# A helical minibinder against an acidic face of a DUF3775 protein

The site on this DUF3775 domain-containing protein from Pseudomonadota mixes many aspartates and glutamates with a few basic residues and scattered nonpolar side chains. A binder has to cover the nonpolar patches without stripping water from charges it cannot pair. Every gain, loss and unchanged result below, like every structure, is computed rather than measured.

Target sequence: MLEVTTDKVAHVILRARELDVKTAAWDDDADSDDATSDAILEDRPDDATRQELREFLDSLNEDEQASLIALAWIGRGTYAPGELDEAIATAKTEHGNNPVDYLFGLPLLPDYLEDALDQLGYSVEEAEEGIVRRT

Starting binder: SRAEEADRARRRRIFRQWRALYRQFRQFVAYVDDVRAAVGRPSGAFRRMAKRTLRQFRAQFKSLLRQLP

Predicted complex (target, then binder):
């Protein structure tokens, strides 16, 4: 049984995609040959977005975090949608110590989560309507 | 109420536009990645164009999110 609300899943999708957009903008360093001191003191724009997403994921309980990993595995094709409970149990066993770090290691995380919601019959559009406007 | 329905309709339209823009962004990033894989270090002109295009995408994403009610 899914232990995370779909509006929280949609929040993760949006923030991960915002991070993806901001990170791509910082991939080209040919014209930004900045001094080392700037690199040490620089609070890059994507750092705030990354930290906000990490704080959001860290605020979720263990069941919610395991549900996100299980959704990512369903979206990736590792588990079928009917295997949700098994995927959640495995996520707790294998990644219970560092679930947030694992999620950050999935570059296609937002695509996996979106696909998983669709496979399970949830409306991504309705989940997005539940996102807090202040974000 | 009608006001609440209008807000929901506006949010749906903004998120739909956001997803469409994200798809275009991903296609462009994939193109840039393909060039990097093929040549290793793209030309300065290519890198400047890619950087400018990515900045334009970022500005458009920010504009869409600011429209959320």
């Amino acid at each position: 049984m899914l232990e995370v609300t779909t509006d929280k899943v949609a929040h993760v999708i949006l923030r991960a995609r915002e991070l993806d957009v901001k990170t791509a903008a910082w991939d080209d360093d040919a014209d930004s040959d900045d001094a080392t001191s700037d690199a040490i003191l620089e609070d890059r724009p994507d750092d705030a977005t990354r930290q906000e997403l990490r704080e959001f994921l860290d605020s979720l309980n263990e069941d919610e975090q395991a549900s996100l990993i299980a959704l990512a595995w369903i979206g990736r094709g590792t588990y079928a949608p009917g295997e949700l409970d098994e995927a959640i149990a495995t996520a707790k066993t294998e990644h219970g110590n560092n679930p947030v770090d694992y999620l950050f290691g999935l570059p296609l995380l937002p695509d996996y989560l979106e696909d998983a919601l669709d496979q399970l019959g949830y409306s991504v559009e309705e989940a997005e309507e539940g996102i807090v406007r202040r974000t | 109420s009608r006001a609440e329905e209008a807000d929901r309709a506006r949010r749906r339209r903004i998120f739909r536009q956001w997803r469409a823009l994200y798809r275009q962004f991903r296609q462009f990033v994939a193109y840039v990645d393909d060039v990097r894989a093929a040549v290793g270090r793209p030309s300065g002109a290519f890198r400047r164009m890619a950087k400018r295009t990515l900045r334009q995408f970022r500005a458009q994403f920010k504009s869409l999110l600011r429209q959320l009610p």

Each trial makes replacements in the parent sequence, meaning the best binder so far. Residues belong to the binder unless identified as the target's.

## 1. Arg8→Gln + Leu54→Asp

Arg8, in the first helix, grazes target Glu129, while Leu54, in the second, rests against target Ala25. The modelled interaction gets much weaker, and no reliable pose emerges. Lost positive charge and a carboxylate at a nonpolar contact could both contribute, but this trial cannot separate them.

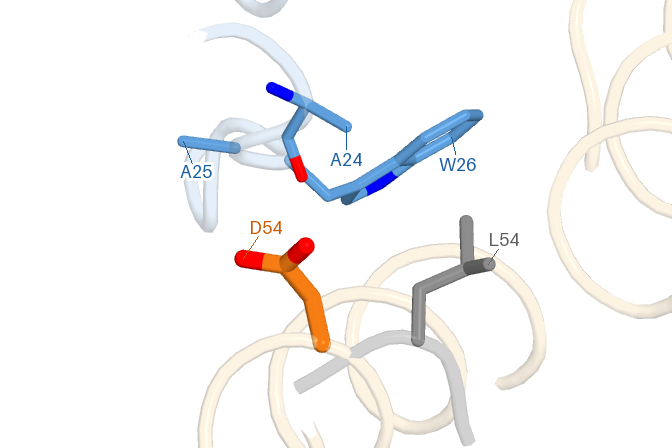
Leu54→Asp, with the old side chain in gray, the new one in orange, and target Ala24, Ala25 and Trp26 in blue. The close-ups each come from a single predicted structure, whose polar contacts are dashed; the description keeps to bonds found in a majority of the models.

## 2. Asp7→Arg

Asp7, in the first helix, makes marginal contact with target Arg133. The variant underperforms in silico and cannot be placed with confidence. Repulsion between the arginines is a possible cause, though so faint a contact is thin evidence.

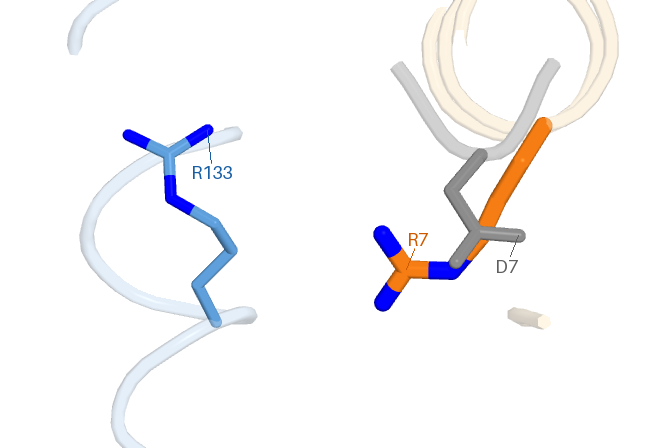
Asp7→Arg beside target Arg133.

## 3. Arg8→Asn

Arg8, which only brushes target Glu129, is now replaced alone. This is predicted to impair binding severely, leaving no dependable pose. The slight contact does not explain so large an effect; longer-range attraction to the acidic surface may matter.

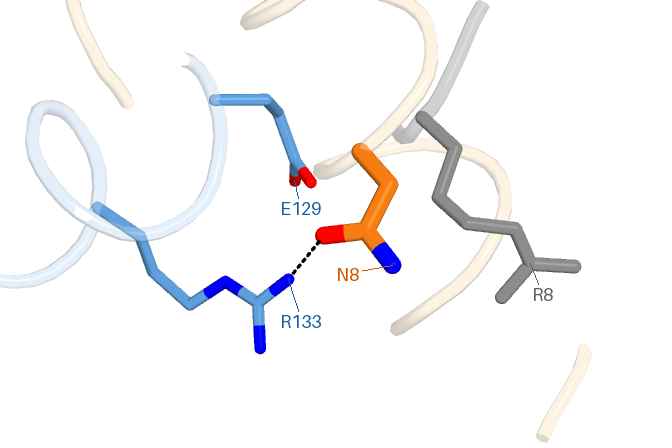
Arg8→Asn with target Glu129 and Arg133.

## 4. Arg26→His

Arg26 forms a salt bridge from the first helix to target Asp111. Histidine is predicted to be very harmful, and the binder's placement becomes uncertain. Being shorter and mostly neutral, it probably cannot maintain the ion pair.

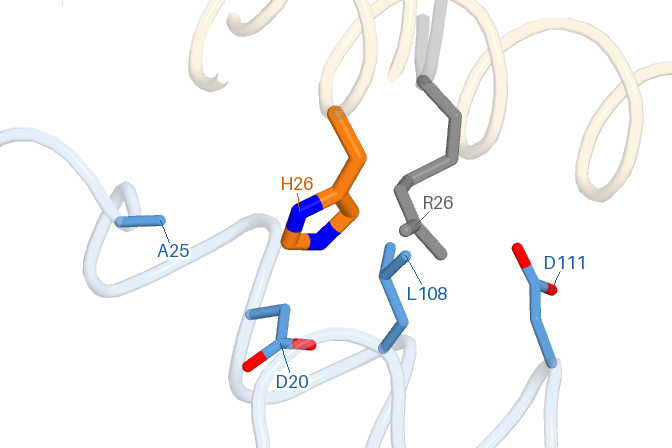
Arg26→His with target Asp20, Ala25, Leu108 and Asp111.

## 5. Tyr22→Arg

Tyr22, in the first helix, lies against target Arg17 and Val21 and hydrogen-bonds to target Asp20. With arginine, the modelled interaction gets far weaker and has no trustworthy geometry. Although the site is acidic overall, this replacement likely sacrifices ring packing while bringing a positive charge near target Arg17.

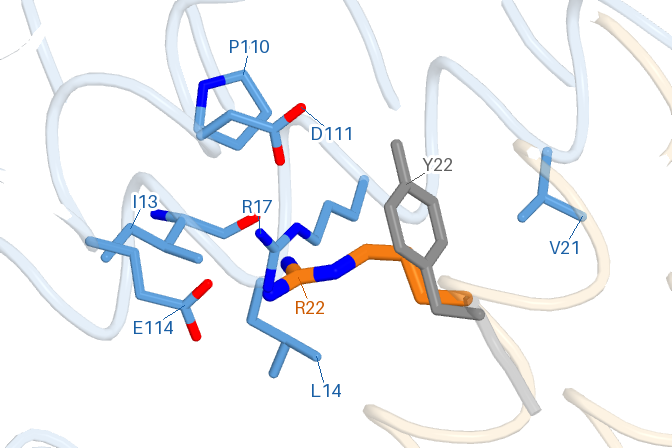
Tyr22→Arg laid onto the parent's pose, near target Arg17, Val21, Asp111 and Glu114.

## 6. Tyr22→Glu

The same tyrosine, with its packing and hydrogen bond, gives way to an acid. This variant underperforms badly in silico, with no convincing pose. Glutamate may repel target Asp20, but the losses with both charges suggest that the position needs the neutral ring and its hydroxyl.

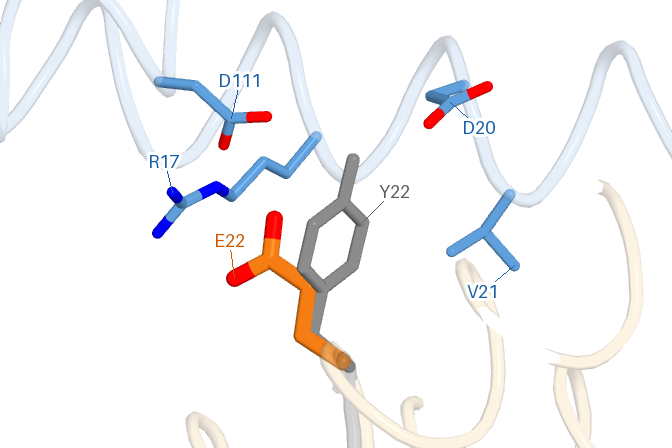
Tyr22→Glu laid onto the parent's pose, with target Arg17, Asp20, Val21 and Asp111.

## 7. Asp7→Arg + Lys62→Met

Asp7 skims target Arg133, and Lys62, in the second helix, has no lasting target contact. The pair is predicted to improve binding, and both replacements enter the parent sequence.

Arg7 has no steady partner, whereas Met62 packs against target Glu18 and Lys22. Elsewhere, Arg47 gains contact with target Trp26, and Leu65 with target Leu14. Because Asp7→Arg alone underperforms, methionine is the likely source of the gain. It can plausibly cover the aliphatic stems of charged residues without being repelled by target Lys22.

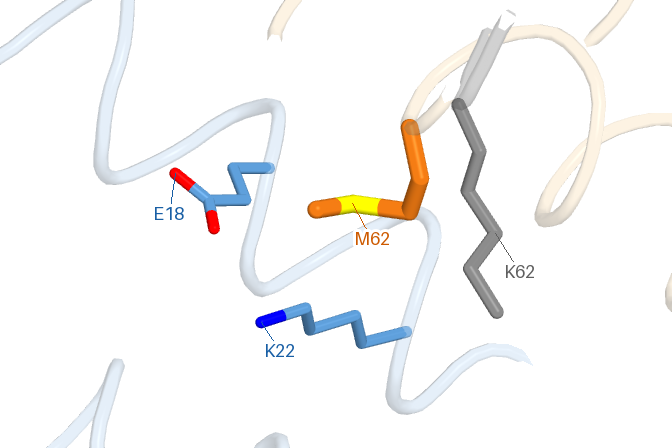
Lys62→Met with target Glu18 and Lys22.

## 8. Leu68→Tyr

Leu68 sits in the C-terminal loop and makes no persistent contact with the target. Tyrosine here is predicted to be very harmful, and no reliable pose remains. The contacts offer no explanation.

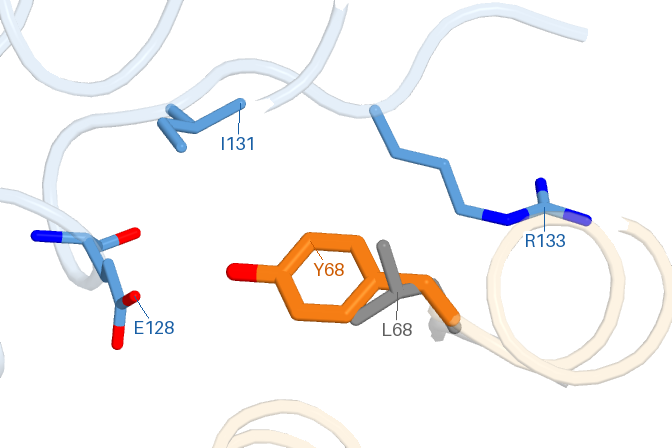
Leu68→Tyr laid onto the parent's pose, with target Glu128, Ile131 and Arg133.

## 9. Arg58→Ala

Arg58, in the second helix, leans on target Val21 and Lys22. The modelled interaction gets stronger, so Ala58 is carried forward.

The pose shifts, with alanine lightly touching target Val21, Ala25 and Trp26. Leu54 and Arg55 gain packing on target Ala25, and Arg55 hydrogen-bonds to its backbone, while Arg47, Ala50 and Leu54 lose contact with target Trp26. Removing a long side chain seems to let the helix settle more favorably.

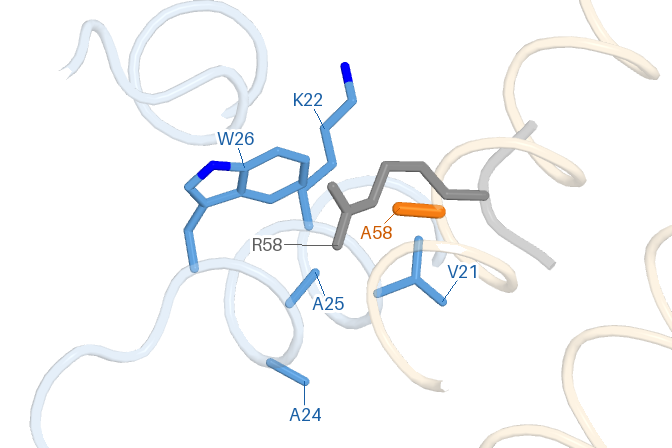
Arg58→Ala with target Val21, Lys22, Ala24, Ala25 and Trp26.

## 10. Leu54→Trp

Leu54 now covers target Ala24 and Ala25. Tryptophan is predicted to impair binding greatly, and the complex has no clear arrangement. An indole is probably too bulky where the helix runs close to these small residues.

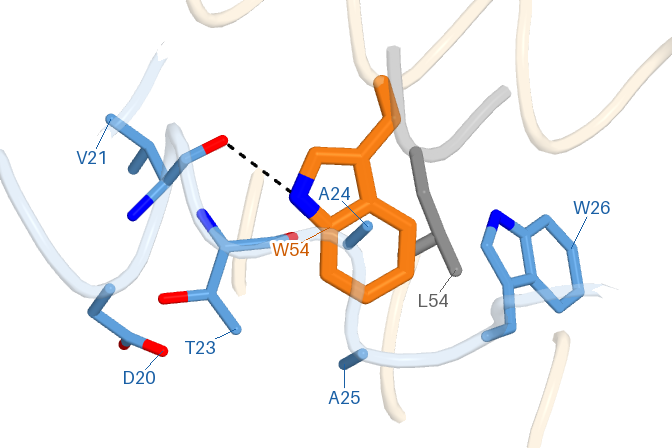
Leu54→Trp near target Val21, Ala24, Ala25 and Trp26.

## 11. Phe15→Tyr

Phe15, in the first helix, nestles among target Leu14, Glu128 and Ile131. The tyrosine variant underperforms in silico.

Its ring lies against target Val124 and Glu125 instead. Arg8, Arg12 and Tyr22 gain packing, but Arg11 loses its hydrogen bond to the backbone of target Ile131, and Arg19 its salt bridge to target Glu128. The hydroxyl may be costly to bury, drawing the ring off its nonpolar partners.

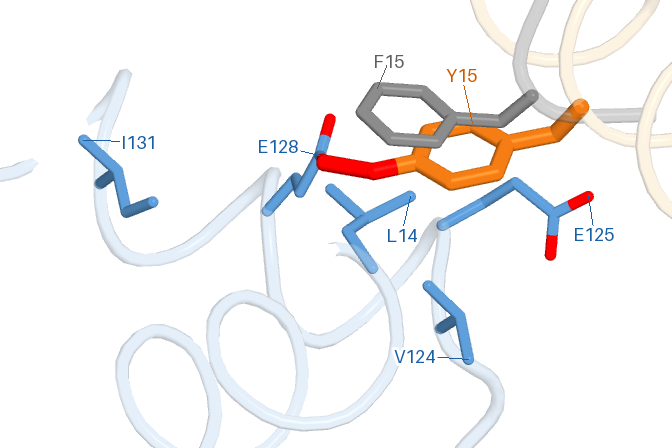
Phe15→Tyr with target Leu14, Val124, Glu125, Glu128 and Ile131.

## 12. Phe15→Val

A small branched side chain replaces the ring that spans target Leu14, Glu128 and Ile131. The modelled interaction gets weaker. Val15 touches target Glu128 and Glu129, and Arg12 gains packing on the latter, but Arg11 again loses its hydrogen bond to target Ile131. Valine appears too short to reach the nonpolar patch.

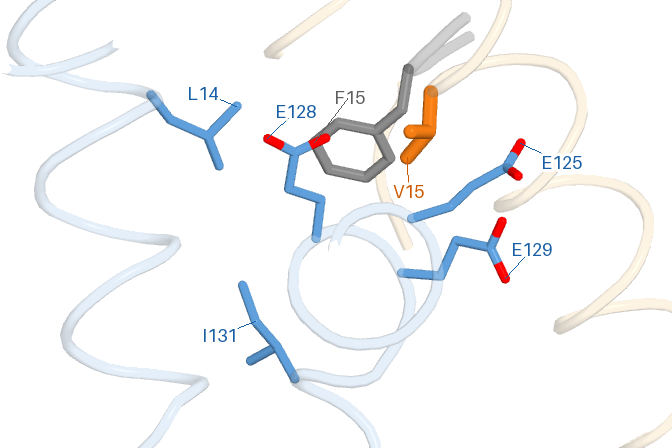
Phe15→Val with target Leu14, Glu125, Glu128, Glu129 and Ile131.

## 13. Arg55→Phe + Leu65→Trp

In the second helix, Arg55 lies on target Ala25 and Trp26 and hydrogen-bonds to the alanine's backbone, while Leu65 just reaches target Arg15 and Glu18. Together the replacements are predicted to be very harmful.

Phe55 keeps the packing but cannot donate a hydrogen bond. Trp65 meets target Leu14, Ile131 and Arg133, and Phe15 loses target Leu14. The missing bond, competition between the rings, or both could be responsible.

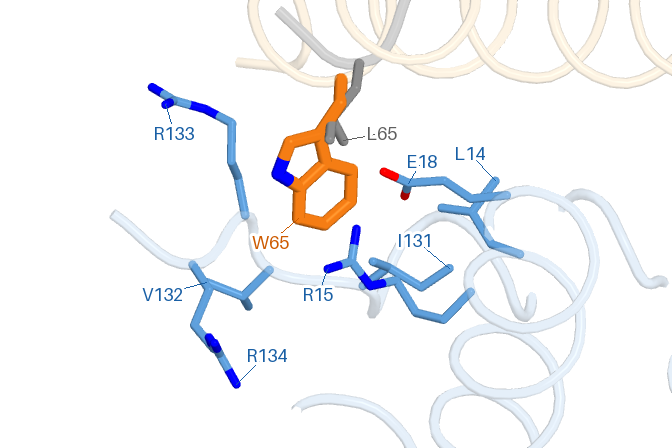
Leu65→Trp near target Leu14, Arg15, Glu18, Ile131 and Arg133.

## 14. Trp18→Met

Trp18, in the first helix, contacts target Leu14. The methionine variant outperforms the parent sequence in silico and takes its place.

Met18 keeps that contact. Its neighbor Arg19 trades a salt bridge with target Glu125 for one with target Glu114, despite approaching the positive charge of target Arg17. A slimmer, flexible side chain may preserve the packing while leaving room for this rearrangement.

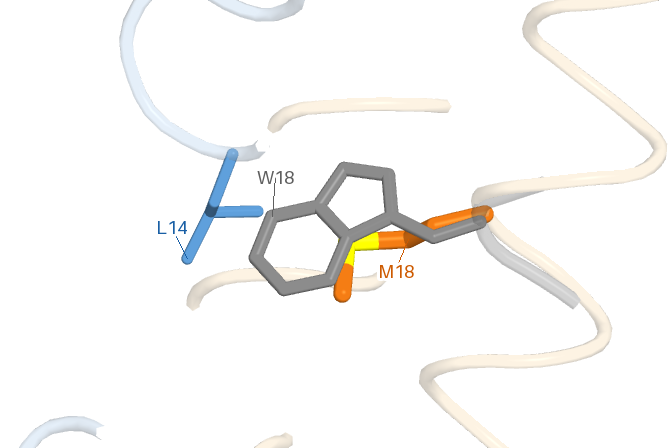
Trp18→Met beside target Leu14.

## 15. Phe15→Glu

Phe15 still sits against target Leu14, Glu128 and Ile131. Glutamate makes the modelled interaction far weaker. The binder adopts a different pose, with Glu15 near the like charge of the target's Asp7. The original pocket, nonpolar and edged with acid, probably cannot accommodate a carboxylate.

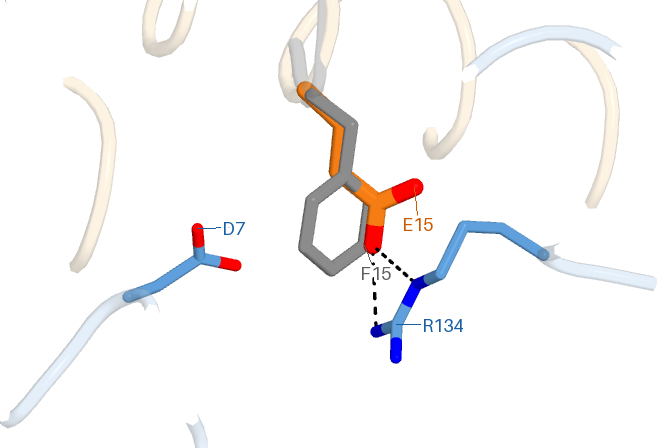
Phe15→Glu with the old binder laid onto the new pose, near target Asp7 and Arg134.

## 16. Asp34→Glu + Arg41→Asn

Asp34, in the first helix, has no regular target partner, and Arg41, in the connecting loop, rests on target Asp31. The pair is predicted to be harmless, with about the same result, and the parent sequence stays. Neither new residue holds a target contact, suggesting that the loop contact is dispensable.

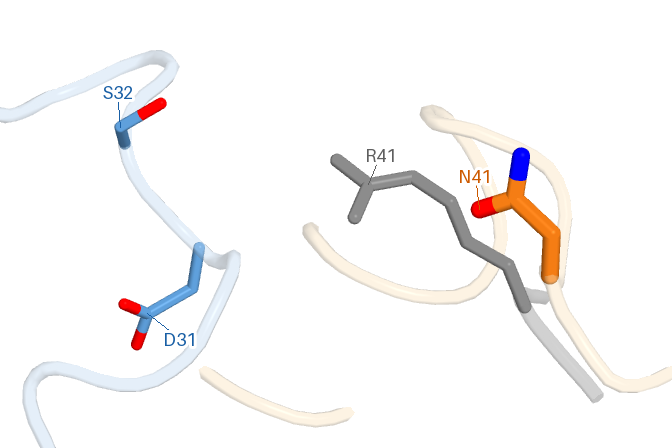
Arg41→Asn with target Asp31 and Ser32.

## 17. Tyr22→Arg

In the current parent sequence, Tyr22 packs against target Arg17 and hydrogen-bonds to target Asp20. Arginine is again predicted to impair binding severely, with no credible pose. The replacements accepted elsewhere apparently do not relieve the dependence on tyrosine.

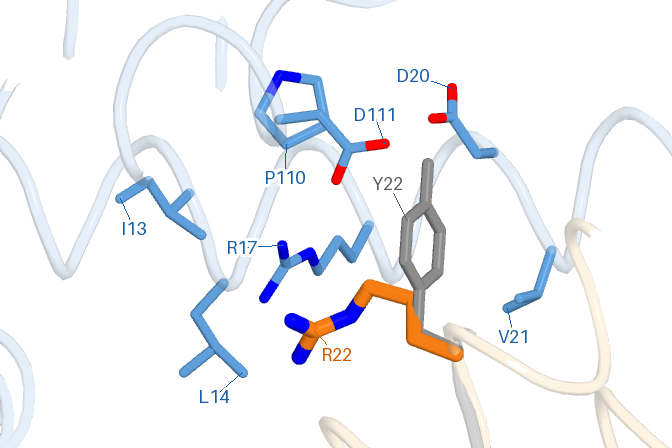
Tyr22→Arg laid onto the parent's pose, near target Arg17, Asp20, Val21 and Asp111.

## The best design and what the target wants

The best design comes from trial 14 and far outperforms the starting binder in silico, with a confidently predicted interface. It carries Asp7→Arg + Trp18→Met + Arg58→Ala + Lys62→Met.

Final binder: SRAEEARRARRRRIFRQMRALYRQFRQFVAYVDDVRAAVGRPSGAFRRMAKRTLRQFAAQFMSLLRQLP

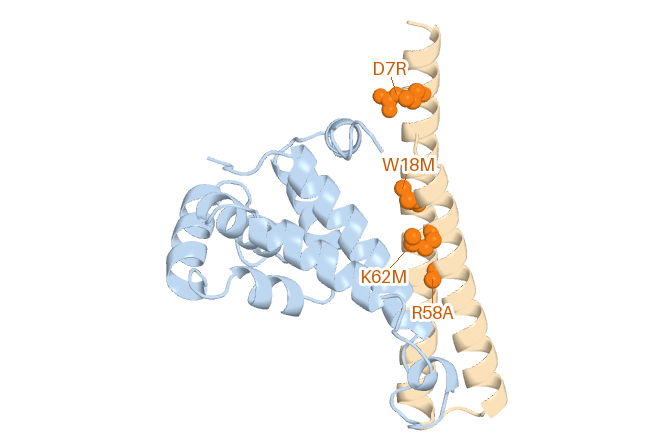
The final complex, with the target in pale blue, the binder in pale orange, and side chains that differ from the start as orange spheres.

On the first helix, the predictions favor phenylalanine at position 15, against target Leu14 and Ile131, and tyrosine at 22, against target Arg17 and Asp20. Between them, methionine suits position 18 better than tryptophan. On the second helix, they favor modest bulk: leucine at 54, alanine at 58 and methionine at 62. Phe61, never varied, and Leu65 add to the cover over target Leu14.

Basic residues surround this core in the model. Arg12, Arg16, Arg19 and Arg47 pair with target carboxylates, while Arg11, Lys51 and Arg55 hydrogen-bond to the target backbone, though none is tested alone. The predictions also favor keeping Arg8, Arg26 and Leu68, which the final contacts would not suggest.

They disfavor either charge at 22, a hydroxyl, acid or short side chain at 15, and tryptophan at 54. Even on this acidic target, the predicted preference is for well-fitted, uncharged side chains in the core, with positive charge around the rim.